Engineer: The target is LoaP, an antiterminator from Eubacteriales, possibly just one domain of it.
Its sequence: MWYAVQVETGKESVIKDYCSKLVNRTTYNDIFVLRFNKVKKFYGKWHQESKVMFPGYIFIDTDTPEQVYEALKKVPAFTSLLGRDKDSFVPIERSKEELFREMVNDNYEIAMSCGLIEGDKVTITDGPLAGKEAMICKINRHKRAATLNVEMFGDKVGVTVGLEVVEKKD
The starting nanobody, numbered sequentially rather than by an antibody scheme: QVQLQESGGGLVQAGGSLRLSCAASGSISDDAVMGWYRQAPGKQRELVAVIFDDSRLLADSVKGRFTISRDNAKNTVYLQMDSLRPEDTAVYYCNAFEPGPDILNYWGQGTQVTVSS

Predicted starting complex, target first:
Amino acid sequence: MWYAVQVETGKESVIKDYCSKLVNRTTYNDIFVLRFNKVKKFYGKWHQESKVMFPGYIFIDTDTPEQVYEALKKVPAFTSLLGRDKDSFVPIERSKEELFREMVNDNYEIAMSCGLIEGDKVTITDGPLAGKEAMICKINRHKRAATLNVEMFGDKVGVTVGLEVVEKKD
Amino acid sequence: QVQLQESGGGLVQAGGSLRLSCAASGSISDDAVMGWYRQAPGKQRELVAVIFDDSRLLADSVKGRFTISRDNAKNTVYLQMDSLRPEDTAVYYCNAFEPGPDILNYWGQGTQVTVSS
């Protein structure tokens, strides 16, 4: 089951590695950062980069969250690595966990999808967004990105993912 | 049993530099997480910098001014502190954390760093 831990924004990867070093591996299945792939134009060419999907959060997959939390409490000054407040583990709804498991690869990254637009409808022709078109609330063709509408952390959150629209028809 | 001994603290003017050293006596693995924490009067102890494997984690307040390094042959971790400010005034503690099934956590006695304005 997935749990979110708020951490200092911009330090997600190094804090994930730090926790992985310090917490007994038998108490969790994985500690990770959710990411998405995006393309960026640089010197006239498109390059793929990996971006943090939820800035300020790392995730823990565990069946024993109490044991992981107790281990993290023993990490010196662990609370100073957290975001702005003291936090416990925030459980991720099972439906959201299943959704992201379907979309991510082995590195917990959502790869670029490809699609087409006909009038007001988008159809995903390839990639992890296939079959999830109803979640797409915004497409930025210039930036090759889509925004998904997801309920997370007790609210509706816009999540960026990579999307290339290869064809648009009116 | 591992003992950590800090050295290199003292009084320095703002803008100055200090280098802290922490030598570990006893058996400590190359896989240990080593680092520096500080505590100012009336505040909680906070992370300054840790080094583990090829990774370093530094607090935002010291990024670009402090550098952490480790000499495994000497079981010693260093904190180079440049462009010191009065708000860096604190007792600085060395820490070593052994990864494994049994968590072993060692602290030094602390060394005072005082930065005058």
Where is the site?

Analyst: It spans the target's helical V14, Y18, K21, L22 and L81, with K11, P76 and A77 in loops. All structures and binding effects here are computed, not measured.

Engineer: Is the binder's D53->E, in CDR2, a gain-of-affinity substitution?

Analyst: No, predicted affinity falls sharply. D53 forms a salt bridge with the target's K21, and the mutant has no reliable pose. Glutamate keeps the charge, so its extra length may be the problem.

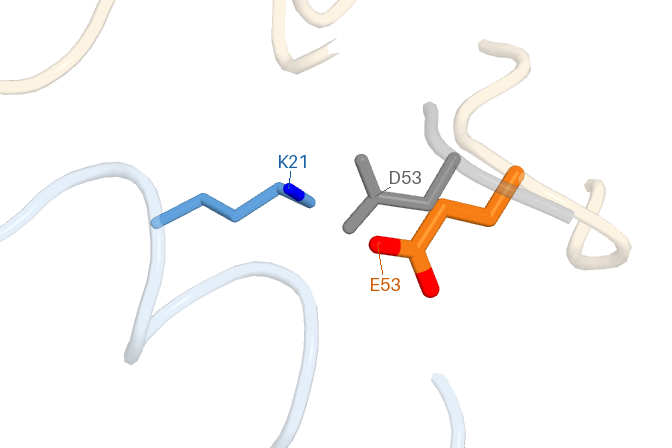
D53->E beside target K21, with the old side chain gray, the new one orange and the target blue. In every panel, a dashed line is a polar contact in that particular model; the text counts only contacts that most of the models share.

Engineer: Would you keep F97->Y, in CDR3, or drop it?

Analyst: Either way; predicted binding hardly shifts. Both rings rest on the target's L22 and P76, and the added hydroxyl finds no hydrogen bond there. The starting design stays the running best.

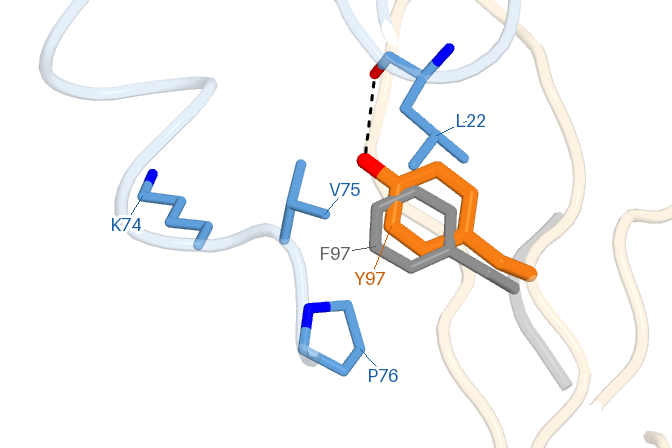
F97->Y with target L22, K74, V75 and P76.

Engineer: Would R56->Y + P101->G disrupt binding?

Analyst: Yes, severely, with no dependable pose predicted. R56 in CDR2 only grazes the target's V14, as P101 in CDR3 does its N24. Glycine might make the loop too flexible, but the two effects can't be separated.

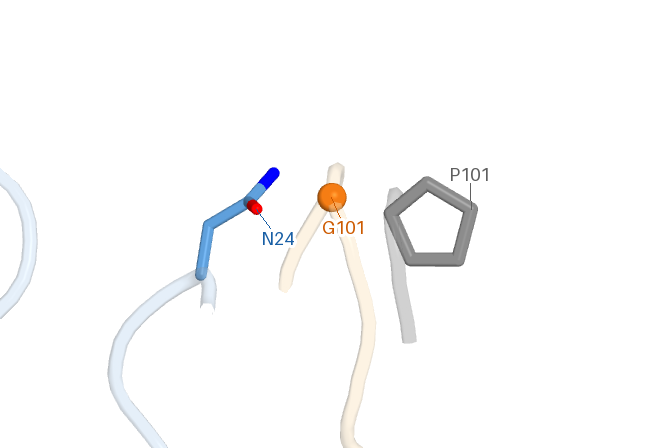
P101->G beside target N24.

Engineer: Would you expect R56->Y + I103->P to loosen the hold?

Analyst: Yes, the modelled hold loosens. Y56 brushes the target's V14 as arginine does, while CDR3 position 103 trades a faint touch on the target's L22 for one on K74. These contacts don't explain the decline.

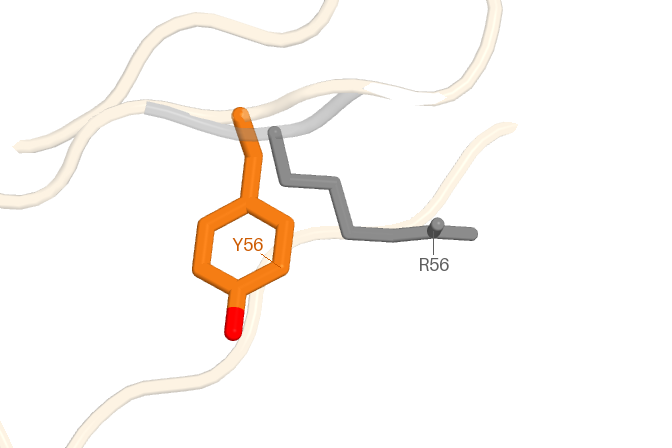
R56->Y, with no target residue near enough to draw.

Engineer: Does F52->W + L57->N undermine what the running best does well?

Analyst: Yes, predicted binding is far weaker, with no convincing pose. In CDR2, F52 lies against the target's V14, D17 and Y18, and L57 against V14 and L81. A larger ring could crowd this largely hydrophobic patch, and a polar amide could suit it poorly.

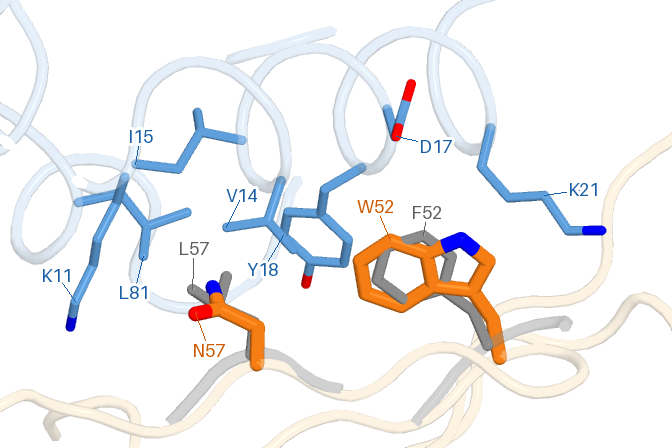
F52->W + L57->N laid onto the earlier design's pose, near target V14, D17, Y18 and L81.

Engineer: Is L57->I a gain-of-affinity substitution?

Analyst: Yes, predicted affinity improves. Isoleucine keeps the target's V14 and L81 and adds Y18, while the binder's framework L47 settles against the target's A77 and S80. Branching nearer the backbone apparently fits this patch better. This becomes the running best.

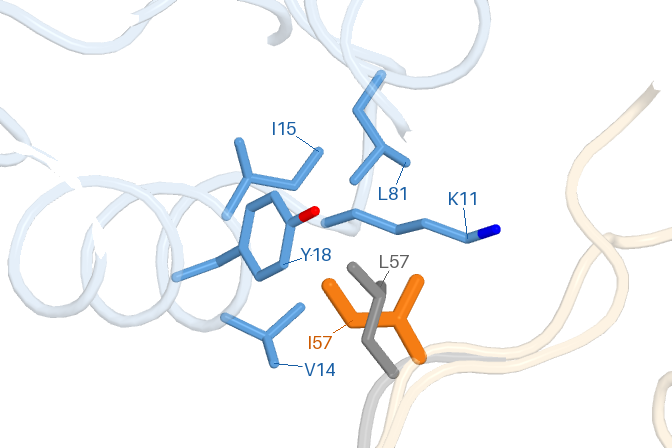
L57->I among target V14, I15, Y18 and L81.

Engineer: With I57 in place, would you keep D53->E or drop it?

Analyst: Drop it; predicted binding suffers badly. Here D53 both nestles against the target's K21 and pairs with its charge. Glutamate again leaves the pose unresolved, suggesting that the right charge isn't enough.

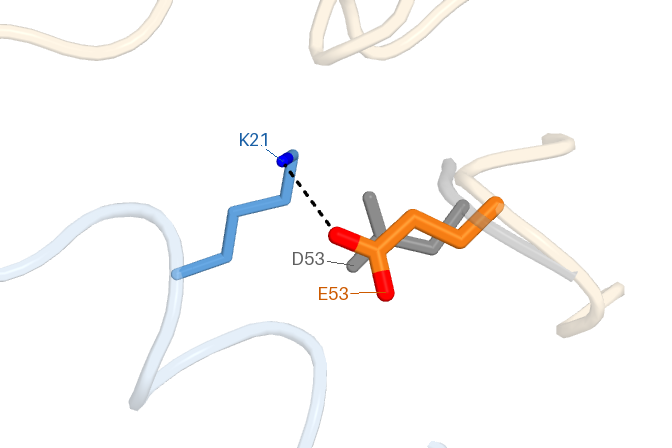
D53->E beside target K21.

Engineer: Would S55->R + P99->D disrupt binding?

Analyst: Yes, heavily; no trustworthy pose is predicted. S55 in CDR2 skims the target's V14, and P99 in CDR3 leans on its K21. Aspartate might seem a good partner for lysine, but it gives up proline's rigidity and nonpolar surface. The bulky arginine could equally be responsible.

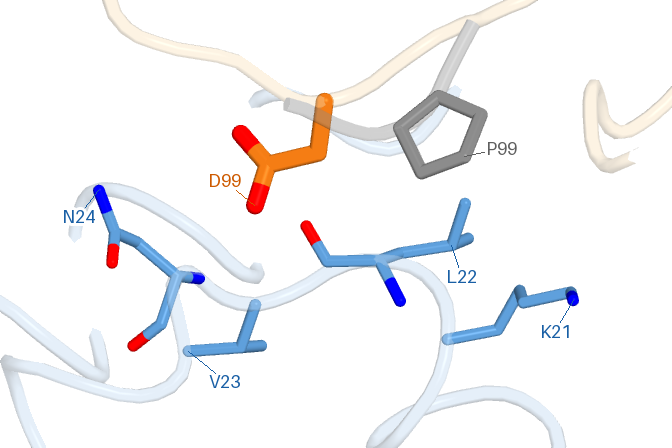
P99->D near target K21, L22, V23 and N24.

Engineer: Would you expect R56->Y alone to loosen the hold?

Analyst: Yes, the computed hold loosens greatly, and the pose becomes uncertain. On this background tyrosine is harmful by itself, which arginine's marginal contact with the target's V14 doesn't explain.

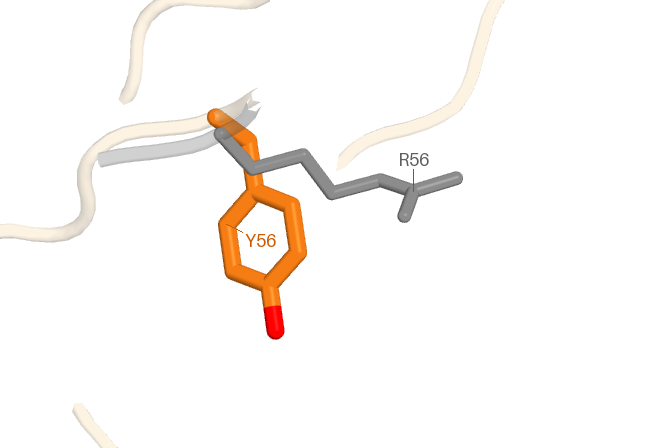
R56->Y, with no target residue within drawing range.

Engineer: Does V50->F + R56->I undermine the running best?

Analyst: Yes, predicted binding deteriorates greatly, without a settled pose. V50 in CDR2 now only grazes the target's Y18, but that needn't mean there is room for a ring. Losing R56 could also account for the result.

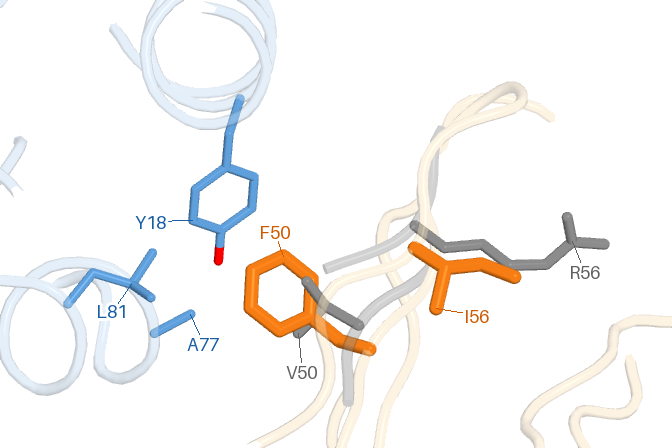
V50->F + R56->I with target Y18, A77 and L81.

Engineer: Is A59->Y a gain-of-affinity substitution?

Analyst: No, predicted affinity is much lower. This CDR2 alanine has no consistent target contact, and tyrosine merely brushes the target's K11. The contacts don't account for so large a loss.

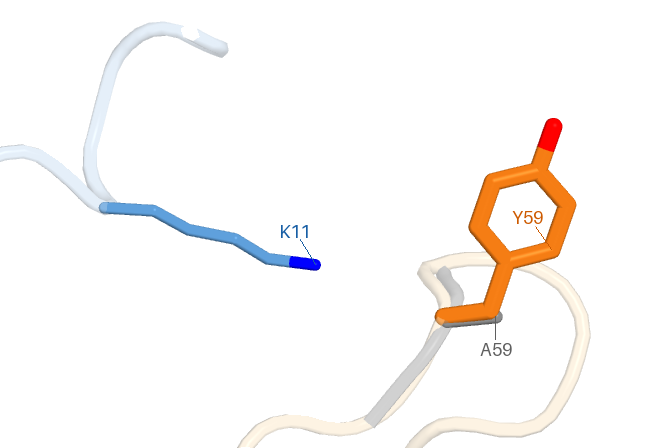
A59->Y near target K11.

Engineer: Would you keep R56->W or drop it?

Analyst: Drop it; modelled binding is far poorer, with no reliable pose. A second aromatic thus fares badly in place of an arginine that hardly reaches the target's V14.

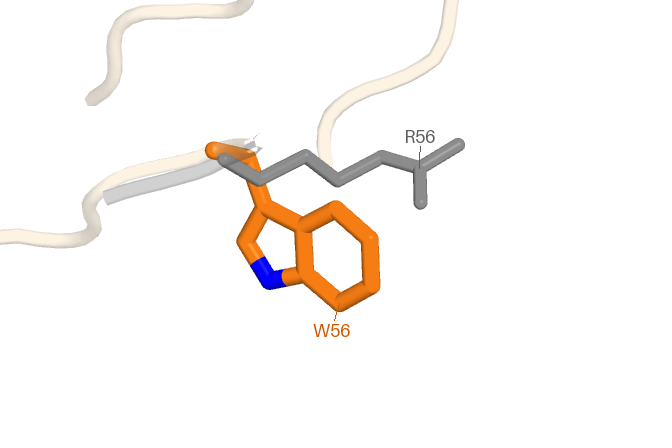
R56->W, with no target residue close enough to show.

Engineer: Would D53->S disrupt binding?

Analyst: Yes, predicted binding is badly disrupted and the pose is in doubt. Serine is short but can't form aspartate's salt bridge with the target's K21. Together with glutamate, it suggests that both charge and length matter.

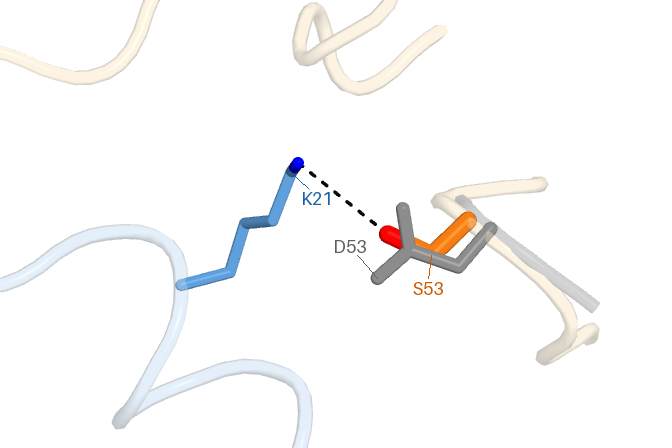
D53->S beside target K21.

Engineer: Would you expect R56->A to loosen the hold?

Analyst: Yes, the predicted hold loosens, though less than with either aromatic alone. Alanine still skims the target's V14, but the binder's framework W107 loses its contact with the target's P76. Since small and large replacements both cost something, arginine may act indirectly, perhaps by supporting CDR2's shape.

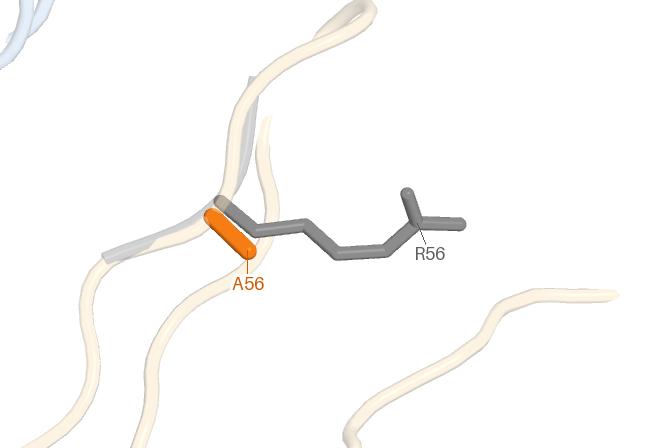
R56->A, with no target residue near enough to draw.

Engineer: Does V33->Q + L58->D undermine the running best?

Analyst: Yes, by a wide predicted margin. In CDR1, Q33 keeps valine's contacts with the target's Y18 and L22 but loses K21. The binder's D31 also loses its hydrogen bond and salt bridge to that lysine, and P99 shifts from it to L22. In CDR2, D58 retains the backbone hydrogen bond to the target's K11. The weakened grip on K21 is a plausible cause, but neither substitution is isolated.

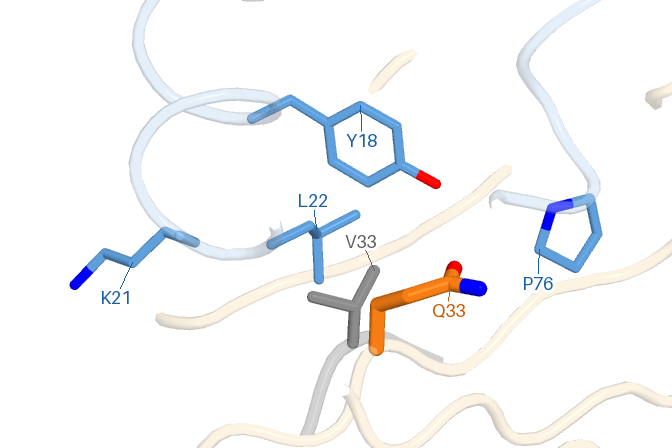
V33->Q with target Y18, K21, L22 and P76.

Engineer: Is V33->W a gain-of-affinity substitution?

Analyst: No, computed affinity drops steeply, and no credible pose emerges. Valine tucks among the target's Y18, K21 and L22, where tryptophan is probably too large.

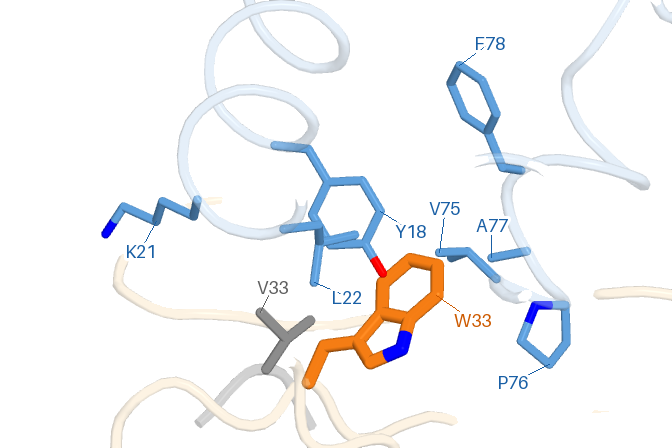
V33->W amid target Y18, K21, L22 and P76.

Engineer: Would you keep F97->Q or drop it?

Analyst: Keep it; predicted binding improves. Glutamine still rests on the target's L22 and P76 and adds a hydrogen bond to its Y18. Further along CDR3, D102 forms a salt bridge with the target's K74, N105 hydrogen-bonds to that lysine's backbone, and I103 meets L22. The binder does lose D31's backbone hydrogen bond and V33's packing, both with the target's K21. Removing the ring may let CDR3 settle closer. This is the new running best.

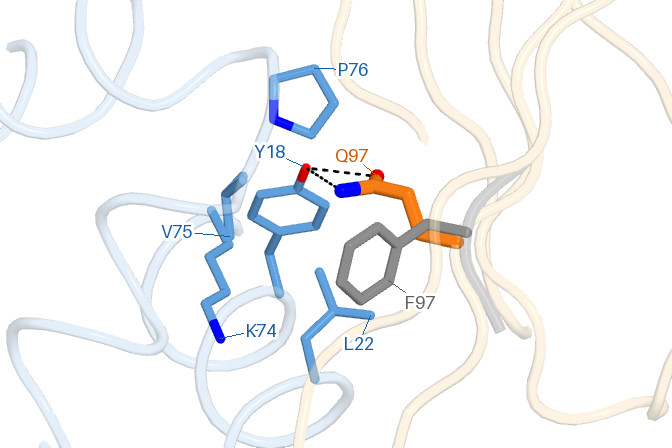
F97->Q with target Y18, L22, K74 and P76.

Engineer: Would L58->I + Q97->A disrupt binding?

Analyst: No, predicted binding is enhanced, and both carry forward. I58 keeps the backbone hydrogen bond to the target's K11. A97 still touches the target's L22 and P76 but gives up the bond to Y18, so that bond looks dispensable. The binder's L47 gains a backbone hydrogen bond to the target's S80, while N95 meets its P76 and I103 its K74. A smaller residue at 97 may allow a closer fit, though neither substitution can be credited alone.

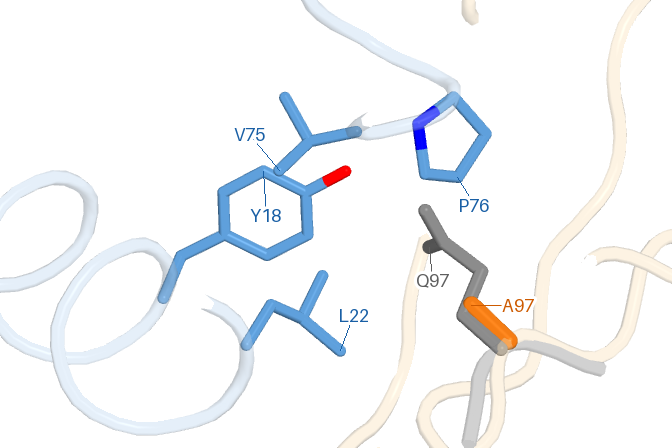
Q97->A with target Y18, L22, V75 and P76.

Engineer: Which design is best overall?

Analyst: That last mutant, carrying L57->I + L58->I + F97->A relative to the start. It is predicted to bind far better, with a confidently modelled interface.
Its sequence: QVQLQESGGGLVQAGGSLRLSCAASGSISDDAVMGWYRQAPGKQRELVAVIFDDSRIIADSVKGRFTISRDNAKNTVYLQMDSLRPEDTAVYYCNAAEPGPDILNYWGQGTQVTVSS

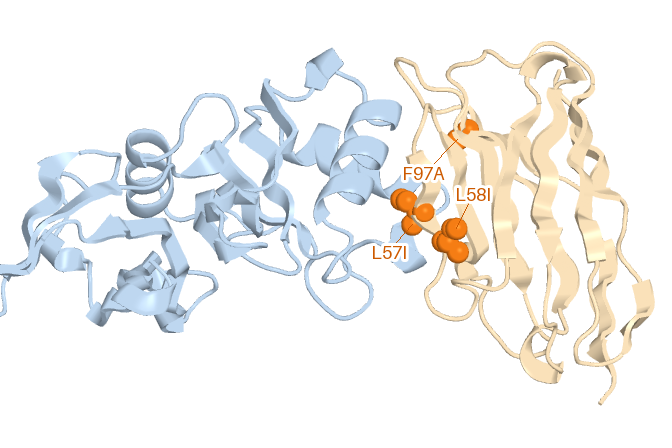
The final complex, with the target pale blue, the binder pale orange and the changed side chains as orange spheres.

Engineer: So what does this target want from a binder?

Analyst: The predictions favor nonpolar cover for the target's helical face around V14, Y18 and L22, supplied by the binder's compact V33, aromatic F52 and branched I57. They favor acidic partners for the target's lysines: D31 and the short D53 for K21, D60 for K11, and D102 for K74. The binder's Y37, L47 and W107 cover the target's P76 and A77 loop, and position 97 does better with glutamine, or alanine alongside I58, than with a ring.

They argue against bulky aromatics at binder positions 33 and 59, lengthening or neutralizing D53, and replacing R56, however little that arginine touches the target.